# Shaping a minibinder against a DUF1836 protein

We begin with a helical minibinder of 69 residues, which lies with its first and fourth helices against a DUF1836 domain-containing protein from Bacillota.

The starting binder: MLSKEELEKLFKKFYDYIEIFGKVDYNALKEFEEAFKNGKATKESIKDMLDKLGLRDEVFEDYFIERLQ

The target, possibly a single domain of that protein: METVFPGTVIERRGKNAREFLDSVFFATDGIMLSQVRKITALETPALQNWVNRGLVERPDEKMYSKNQLARIILINMLRSVTKNENIGKIMTYINGSATSRDDDIIGEADLYIYICEILDKITFETLLSPDELNILTENTIKDYIEPFGGAHKRLCNGIKMILLYYAASLIKGRADIIMEGIVND

In silico complex, binder last:
């Protein structure tokens, strides 16, 4: 589908999202801001704003964890089509507070891996069919073990929300390219 | 001591990392991989290779030193 990993500027080159994240954290449990920016093309003020608003947990000793990177990537996937407030609601629906891990149903890295798995297989027809989208999502997360009752349903709904918002961002991006061509004529 | 299979997985991940963050020099990478697998890598050769690849991170130096054959 895309030549880059969703929410990043890194070319897939035949690799899946798990391989991508594992290679980034090859020899370390944390990466620097400059590495986060190289992966996402984010400007420092935008990332700092997310941290200050509590959308992303503050890095420990200037190091970002695998889950922090995945959360930043997920926000980056959605930012063009919905406001930070709504992105926060989506993330809270899935995992509760960004500053507390007690209510978490899934690490953000595993969430991102599931989303990328679905995006690799999904067609536009499936995306727009609620029943088919649900079946594909359920099949993709069949190995998920819920930590408590209701978590599986919450994860499935969260993934479907992110998939639909992200698809909208790609459609908007295509329209914006056409619009730029008109304006510059 | 890492097995042959473990070394193959290690270098696959390392090559992927270099493609994202480092300066790609396939000749230097292949030369280092062969030396490392054959027990000929040293603390100095690790440092020299990382310098060539644009990786100034002591974490990588320690990572490979701890896994010397």
């Amino acid at each position: 589908m895309e030549t880059v990993f969703p929410g990043t500027v890194i070319e897939r080159r035949g690799k899946n999202a798990r391989e991508f994240l594992d290679s980034v954290f090859f020899a370390t449990d944390g990466i620097m801001l400059s590495q986060v920016r190289k992966i996402t093309a984010l400007e420092t003020p935008a990332l700092q704003n997310w941290v200050n608003r509590g959308l992303v947990e503050r890095p420990d000793e200037k190091m970002y964890s695998k889950n922090q990177l995945a959360r930043i990537i997920l926000i980056n996937m959605l930012r063009s089509v919905t406001k930070n407030e709504n992105i926060g609601k989506i993330m809270t629906y899935i995992n509760g507070s960004a500053t507390s891990r007690d209510d978490d149903i899934i690490g953000e890295a595993d969430l991102y891996i599931y989303i990328c798995e679905i995006l690799d297989k999904i067609t536009f027809e499936t995306l727009l069919s609620p029943d088919e989208l649900n079946i594909l999502t359920e099949n993709t997360i069949k190995d998920y073990i819920e930590p408590f009752g209701g978590a599986h349903k919450r994860l499935c709904n969260g993934i479907k929300m992110i998939l639909l918002y992200y698809a909208a961002s790609l459609i908007k991006g295509r329209a914006d390219i056409i619009m730029e061509g008109i304006v510059n004529d | 001591m890492l097995s042959k299979e473990e070394l193959e997985k290690l270098f696959k991940k390392f090559y992927d990392y270099i493609e994202i963050f480092g300066k790609v020099d396939y000749n230097a990478l292949k030369e280092f991989e062969e030396a490392f697998k054959n027990g000929k890598a040293t603390k100095e050769s690790i440092k020299d290779m990382l310098d060539k690849l644009g990786l100034r991170d002591e974490v990588f130096e320690d990572y490979f030193i701890e896994r010397l054959q």

The binder's Leu10, Lys13, Phe14, Phe60, Tyr63 and Phe64 gather around Phe26, on a target loop. Further along helix 1, Asp16, Tyr17, Ile20 and Phe21 meet neighbouring helices and loops of the target.

Every structure and outcome here is a computed prediction, untested by experiment. Each trial modifies the best design so far, which we call the parent.

## 1. I20F and F21T

The binder's Ile20 rests against target Ile10 and Phe20, and its Phe21 against Val24, Gln35 and Ile39. With I20F and F21T, predicted affinity decreases sharply. The model cannot place this variant with confidence. Threonine probably covers too little of the largely hydrophobic patch, though a ring at position 20 could also crowd its neighbours.

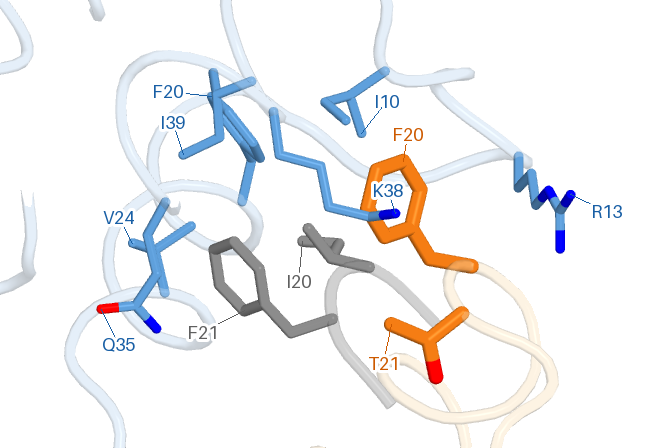
I20F and F21T laid onto the parent's pose near target Ile10, Phe20, Val24 and Ile39, with old side chains gray, new ones orange and target residues blue. Each close-up shows one of several predicted models, with close polar atoms joined by dashes; the discussion ignores those that don't recur across predictions.

## 2. L10V, F14R and E19K

Leu10 and Phe14 both lean on target Phe26, while Glu19 grazes target Arg13. Making L10V, F14R and E19K is predicted to be strongly deleterious. No reliable pose emerges. Arginine beside a greasy ring and lysine near a positive residue are both plausible causes.

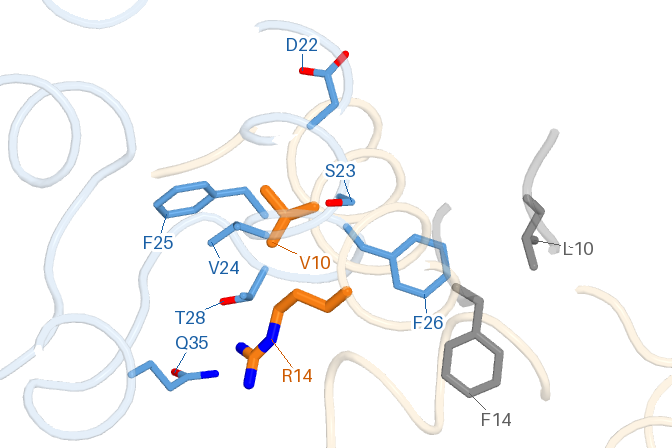
F14R and L10V laid onto the parent's pose, around target Ser23, Val24 and Phe26.

## 3. L10V and Y63W

Here L10V is paired with Y63W. Leu10 touches target Phe26, and Tyr63 touches both Phe26 and Ala27. The variant is less likely to bind, by the model. Both new residues keep the same partners, so the contacts do not explain the loss.

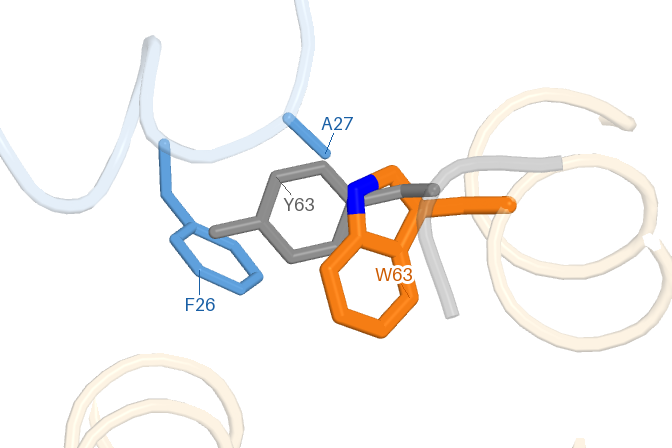
Y63W beside target Phe26 and Ala27.

## 4. K13G, F14L and D16P

Lys13 and Phe14 lie against target Phe26. Asp16 contacts target Ser23 and Lys15, forming a salt bridge with the lysine. After K13G, F14L and D16P, predicted affinity decreases.

Leu14 still meets Phe26, but Gly13 hardly does, and Pro16 keeps only Ser23. The binder's Tyr17 gains Phe26, and its Glu19 settles against Arg13. Proline removes the salt bridge and may strain the helix, which could outweigh those gains.

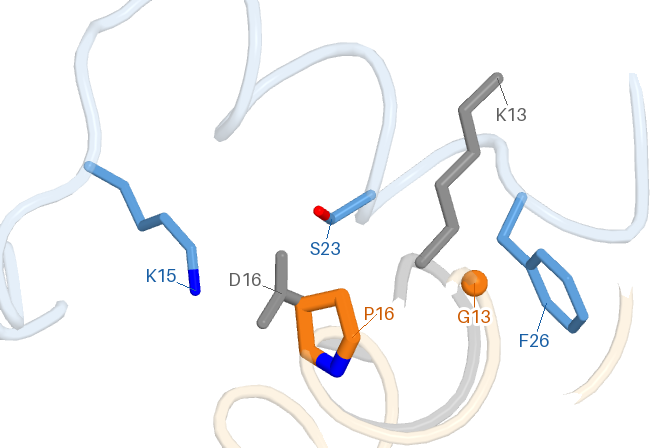
D16P and K13G with target Lys15, Ser23 and Phe26.

## 5. F14W, I20D and Y63M

Now F14W and Y63M replace two rings that touch target Phe26, and I20D replaces the isoleucine against target Ile10 and Phe20. By the model, binding becomes far less likely. The pose is uncertain. A carboxylate among hydrophobic residues is a natural suspect, but we cannot separate the three changes.

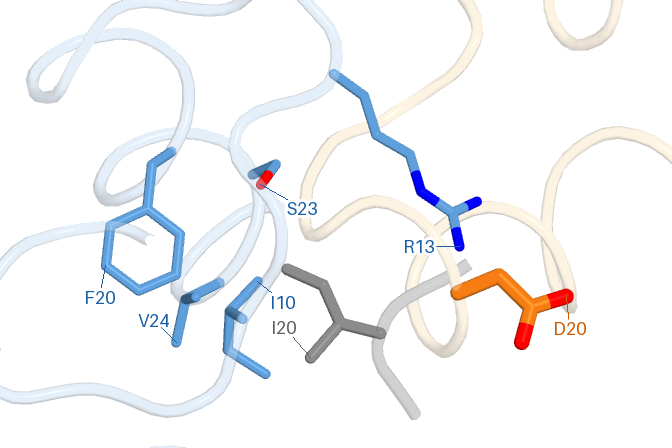
I20D laid onto the parent's pose, near target Ile10, Arg13 and Phe20.

## 6. K13G, F14L and F60L

This trial combines K13G and F14L with F60L. All three old residues contact target Phe26, and Phe60 also reaches Ala27. Predicted affinity increases, and this variant becomes the parent.

Gly13 and Leu14 only brush Phe26, while Leu60 holds it and lets go of Ala27. The binder's Tyr17 trades Val24 for Phe26. Perhaps smaller side chains let that ring settle more comfortably. Since trial 4 shares the first two changes, the difference lies in keeping Asp16, gaining Leu60, or both.

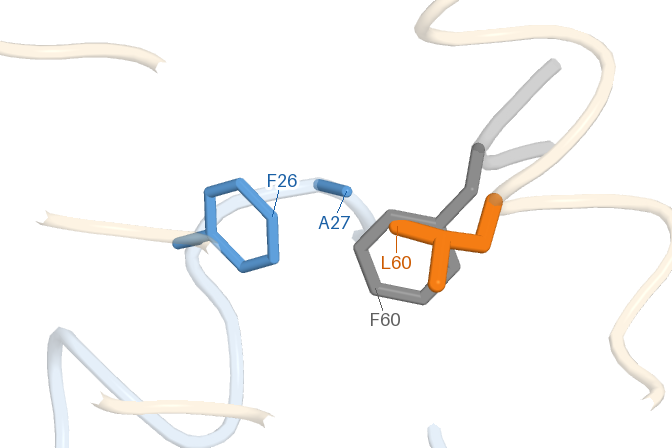
F60L next to target Phe26 and Ala27.

## 7. L14R and F21I

In the new parent, Leu14 skims target Phe26, and Phe21 covers Val24, Gln35 and Ile39. L14R with F21I is predicted to be highly deleterious. There is no trustworthy pose to inspect. Isoleucine is hydrophobic but may lack the ring's reach, and arginine again brings charge toward Phe26.

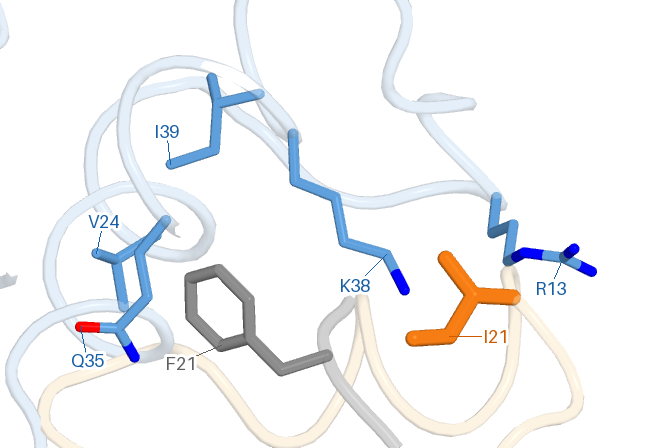
F21I laid onto the parent's pose, facing target Val24, Gln35, Lys38 and Ile39.

## 8. L14F and D16Q

L14F restores the original ring where leucine lightly touches target Phe26, and D16Q replaces the aspartate paired with target Lys15. Predicted affinity falls steeply. The model finds no convincing placement. Neutral glutamine cannot make the salt bridge, which may matter here as in trial 4, although the restored ring could contribute.

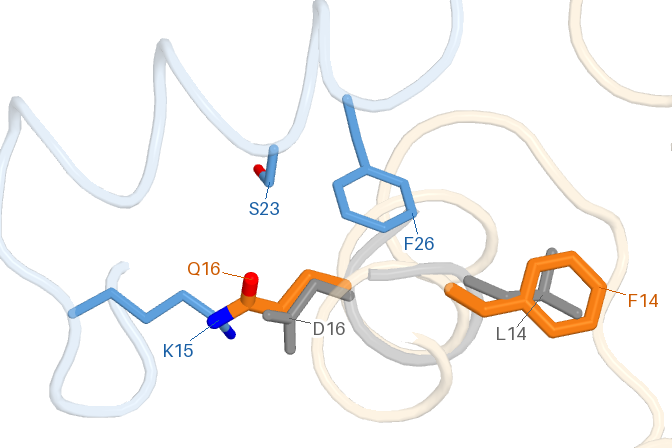
D16Q and L14F with target Lys15, Ser23 and Phe26.

## 9. L60M and Y63W

On helix 4, Leu60 touches target Phe26, and Tyr63 touches Phe26 and Ala27. With L60M and Y63W, the design is much less likely to bind, by the model.

Yet both new side chains meet Phe26 and Ala27, and the binder's Tyr17 regains Val24. These contacts offer no explanation. Tryptophan also appeared in trial 3, so its bulk may fit this loop poorly.

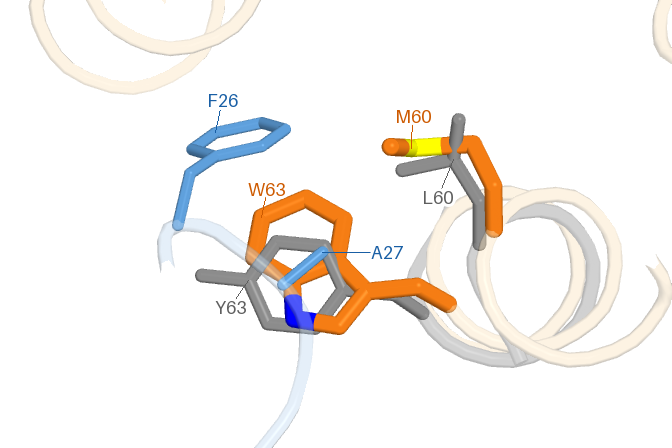
Y63W and L60M against target Phe26 and Ala27.

## 10. D51E and Y63F

D51E alters a helix 3 residue with no lasting target contact. Y63F removes the hydroxyl from the ring lying on target Phe26 and Ala27. The pair is predicted to be beneficial, and we carry both forward.

Glu51 stays clear of the target, and Phe63 keeps the tyrosine's partners. A less polar ring may suit this nonpolar spot, but an indirect effect of Glu51 remains possible.

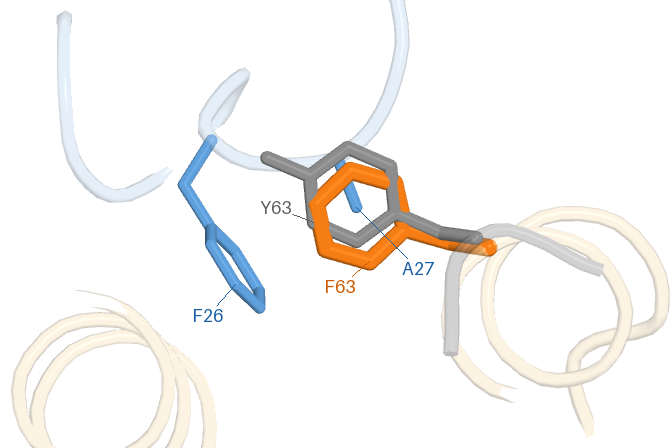
Y63F alongside target Phe26 and Ala27.

## 11. I20R and F63W

Ile20 sits against target Ile10 and Phe20, and Phe63 against Phe26 and Ala27. I20R and F63W bring a large decrease in predicted affinity.

The binder adopts a different pose, with Arg20 forming a salt bridge to target Asp22 and Trp63 keeping only Phe26. The new charge pair apparently cannot make up for the lost hydrophobic fit.

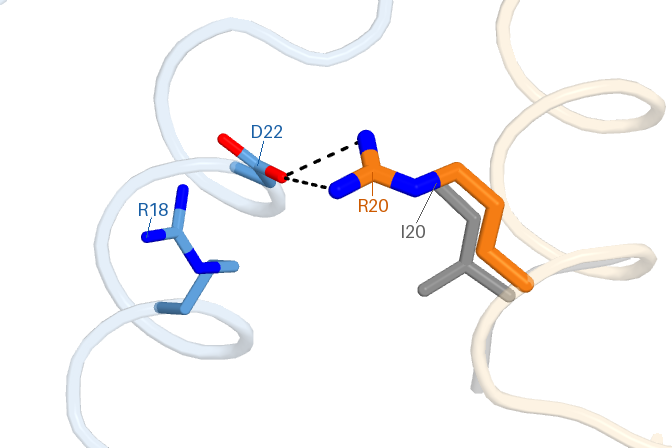
I20R with target Arg18 and Asp22, the old binder laid onto the new pose.

## 12. Y17W, F21V and L60F

Tyr17 lies on target Phe26 and hydrogen bonds to Gln35. Phe21 now spans Val24, Gln35, Lys38 and Ile39, and Leu60 touches Phe26. Together, Y17W, F21V and L60F are predicted to be severely deleterious.

The placement is unreliable. Tryptophan lacks the tyrosine's hydroxyl, valine is much shorter than phenylalanine, and Phe60 restores earlier bulk, so any of them might be responsible.

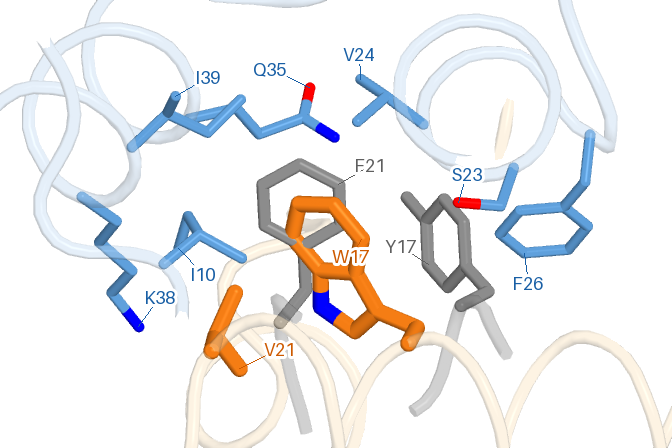
Y17W and F21V among target Val24, Phe26, Gln35 and Ile39.

## 13. G13M and Y17D

G13M adds a side chain where glycine barely reaches target Phe26. Y17D replaces the tyrosine linking Phe26 and Gln35. The model rates this variant far less likely to bind. It settles on no clear pose. Aspartate probably cannot bridge those two residues, and methionine may crowd Phe26.

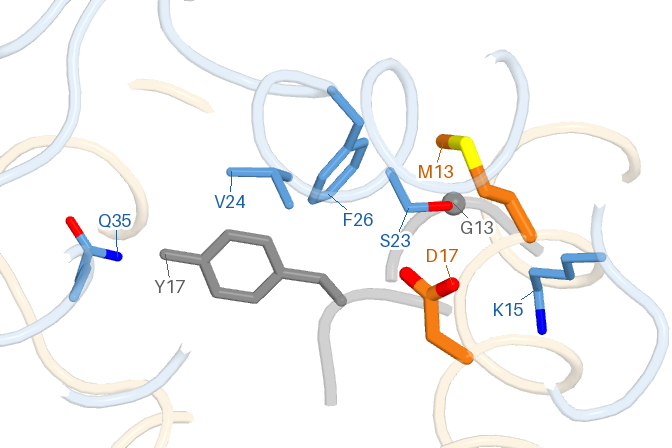
Y17D and G13M laid onto the parent's pose, near target Val24, Phe26 and Gln35.

## 14. Y15K and V59P

The binder's Tyr15 has no consistent target contact, while its Val59 now rests on target Thr28. With Y15K and V59P, predicted affinity increases, giving us a new parent.

Pro59 only grazes Thr28, and the binder's Glu19 comes to lie against target Arg13. The new lysine sits near the target's own Lys15, which would ordinarily be unfavourable. The contacts leave the gain largely unexplained, though proline might help set the shape of helix 4.

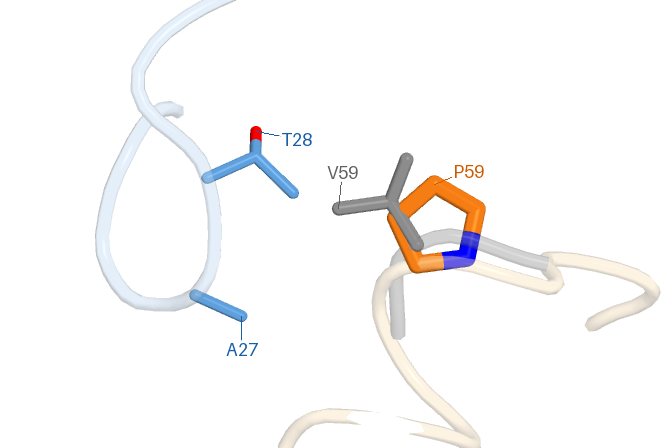
V59P beside target Ala27 and Thr28.

## 15. I20R and F64M

I20R replaces the isoleucine on target Ile10 and Phe20, and F64M replaces a ring on target Phe26. A large drop in predicted affinity follows, and the parent stands. The model has no confidence in the pose. Arginine probably suits this hydrophobic site poorly, as in trial 11, and losing the ring may add to the cost.

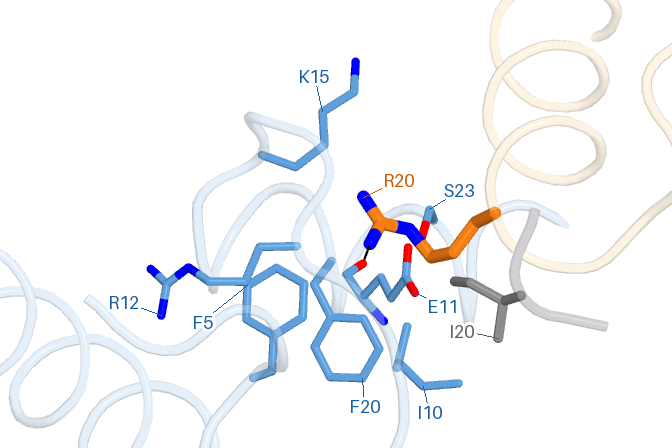
I20R near target Ile10, Arg12, Lys15 and Phe20.

## What this target wants

The best design comes from trial 14 and carries K13G, F14L, Y15K, D51E, V59P, F60L and Y63F. Its modelled interface is confident, and it is far more likely to bind than the start, by the model.

Its sequence: MLSKEELEKLFKGLKDYIEIFGKVDYNALKEFEEAFKNGKATKESIKDMLEKLGLRDEPLEDFFIERLQ

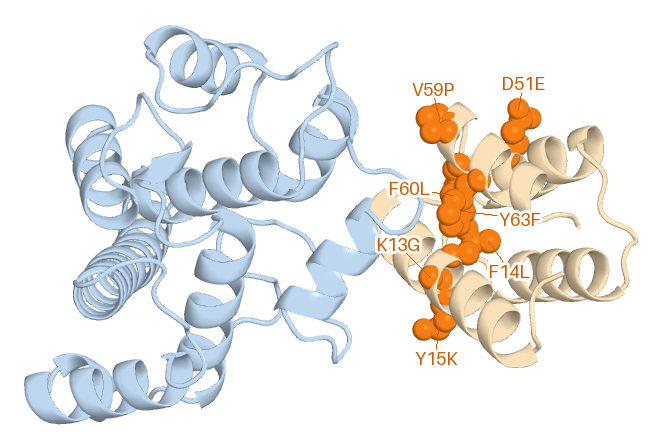
The final complex, with the target pale blue, the binder pale orange and side chains that differ from the start as orange spheres.

Because the changes always came in groups, lessons about single positions are inferences. The predictions favor a hydrophobic cradle for target Phe26, built from the binder's Tyr17, Leu60, Phe63 and Phe64, with smaller residues at positions 13 and 14 nearby. Tyr17 also supplies a hydrogen bond to target Gln35.

On helix 1, they favor isoleucine at position 20, against target Ile10 and Phe20. Position 21 suits phenylalanine, which covers Val24, Gln35 and Ile39, with a backbone hydrogen bond to Lys38. Acidic side chains at 16 and 19 complete the interface through salt bridges to target Lys15.

The predictions argue against charge or extra bulk at binder position 20, smaller side chains at 21, arginine at 14, tryptophan at 63, and replacing Asp16 or Tyr17. Every variant with one of those features fares worse than its parent in the model.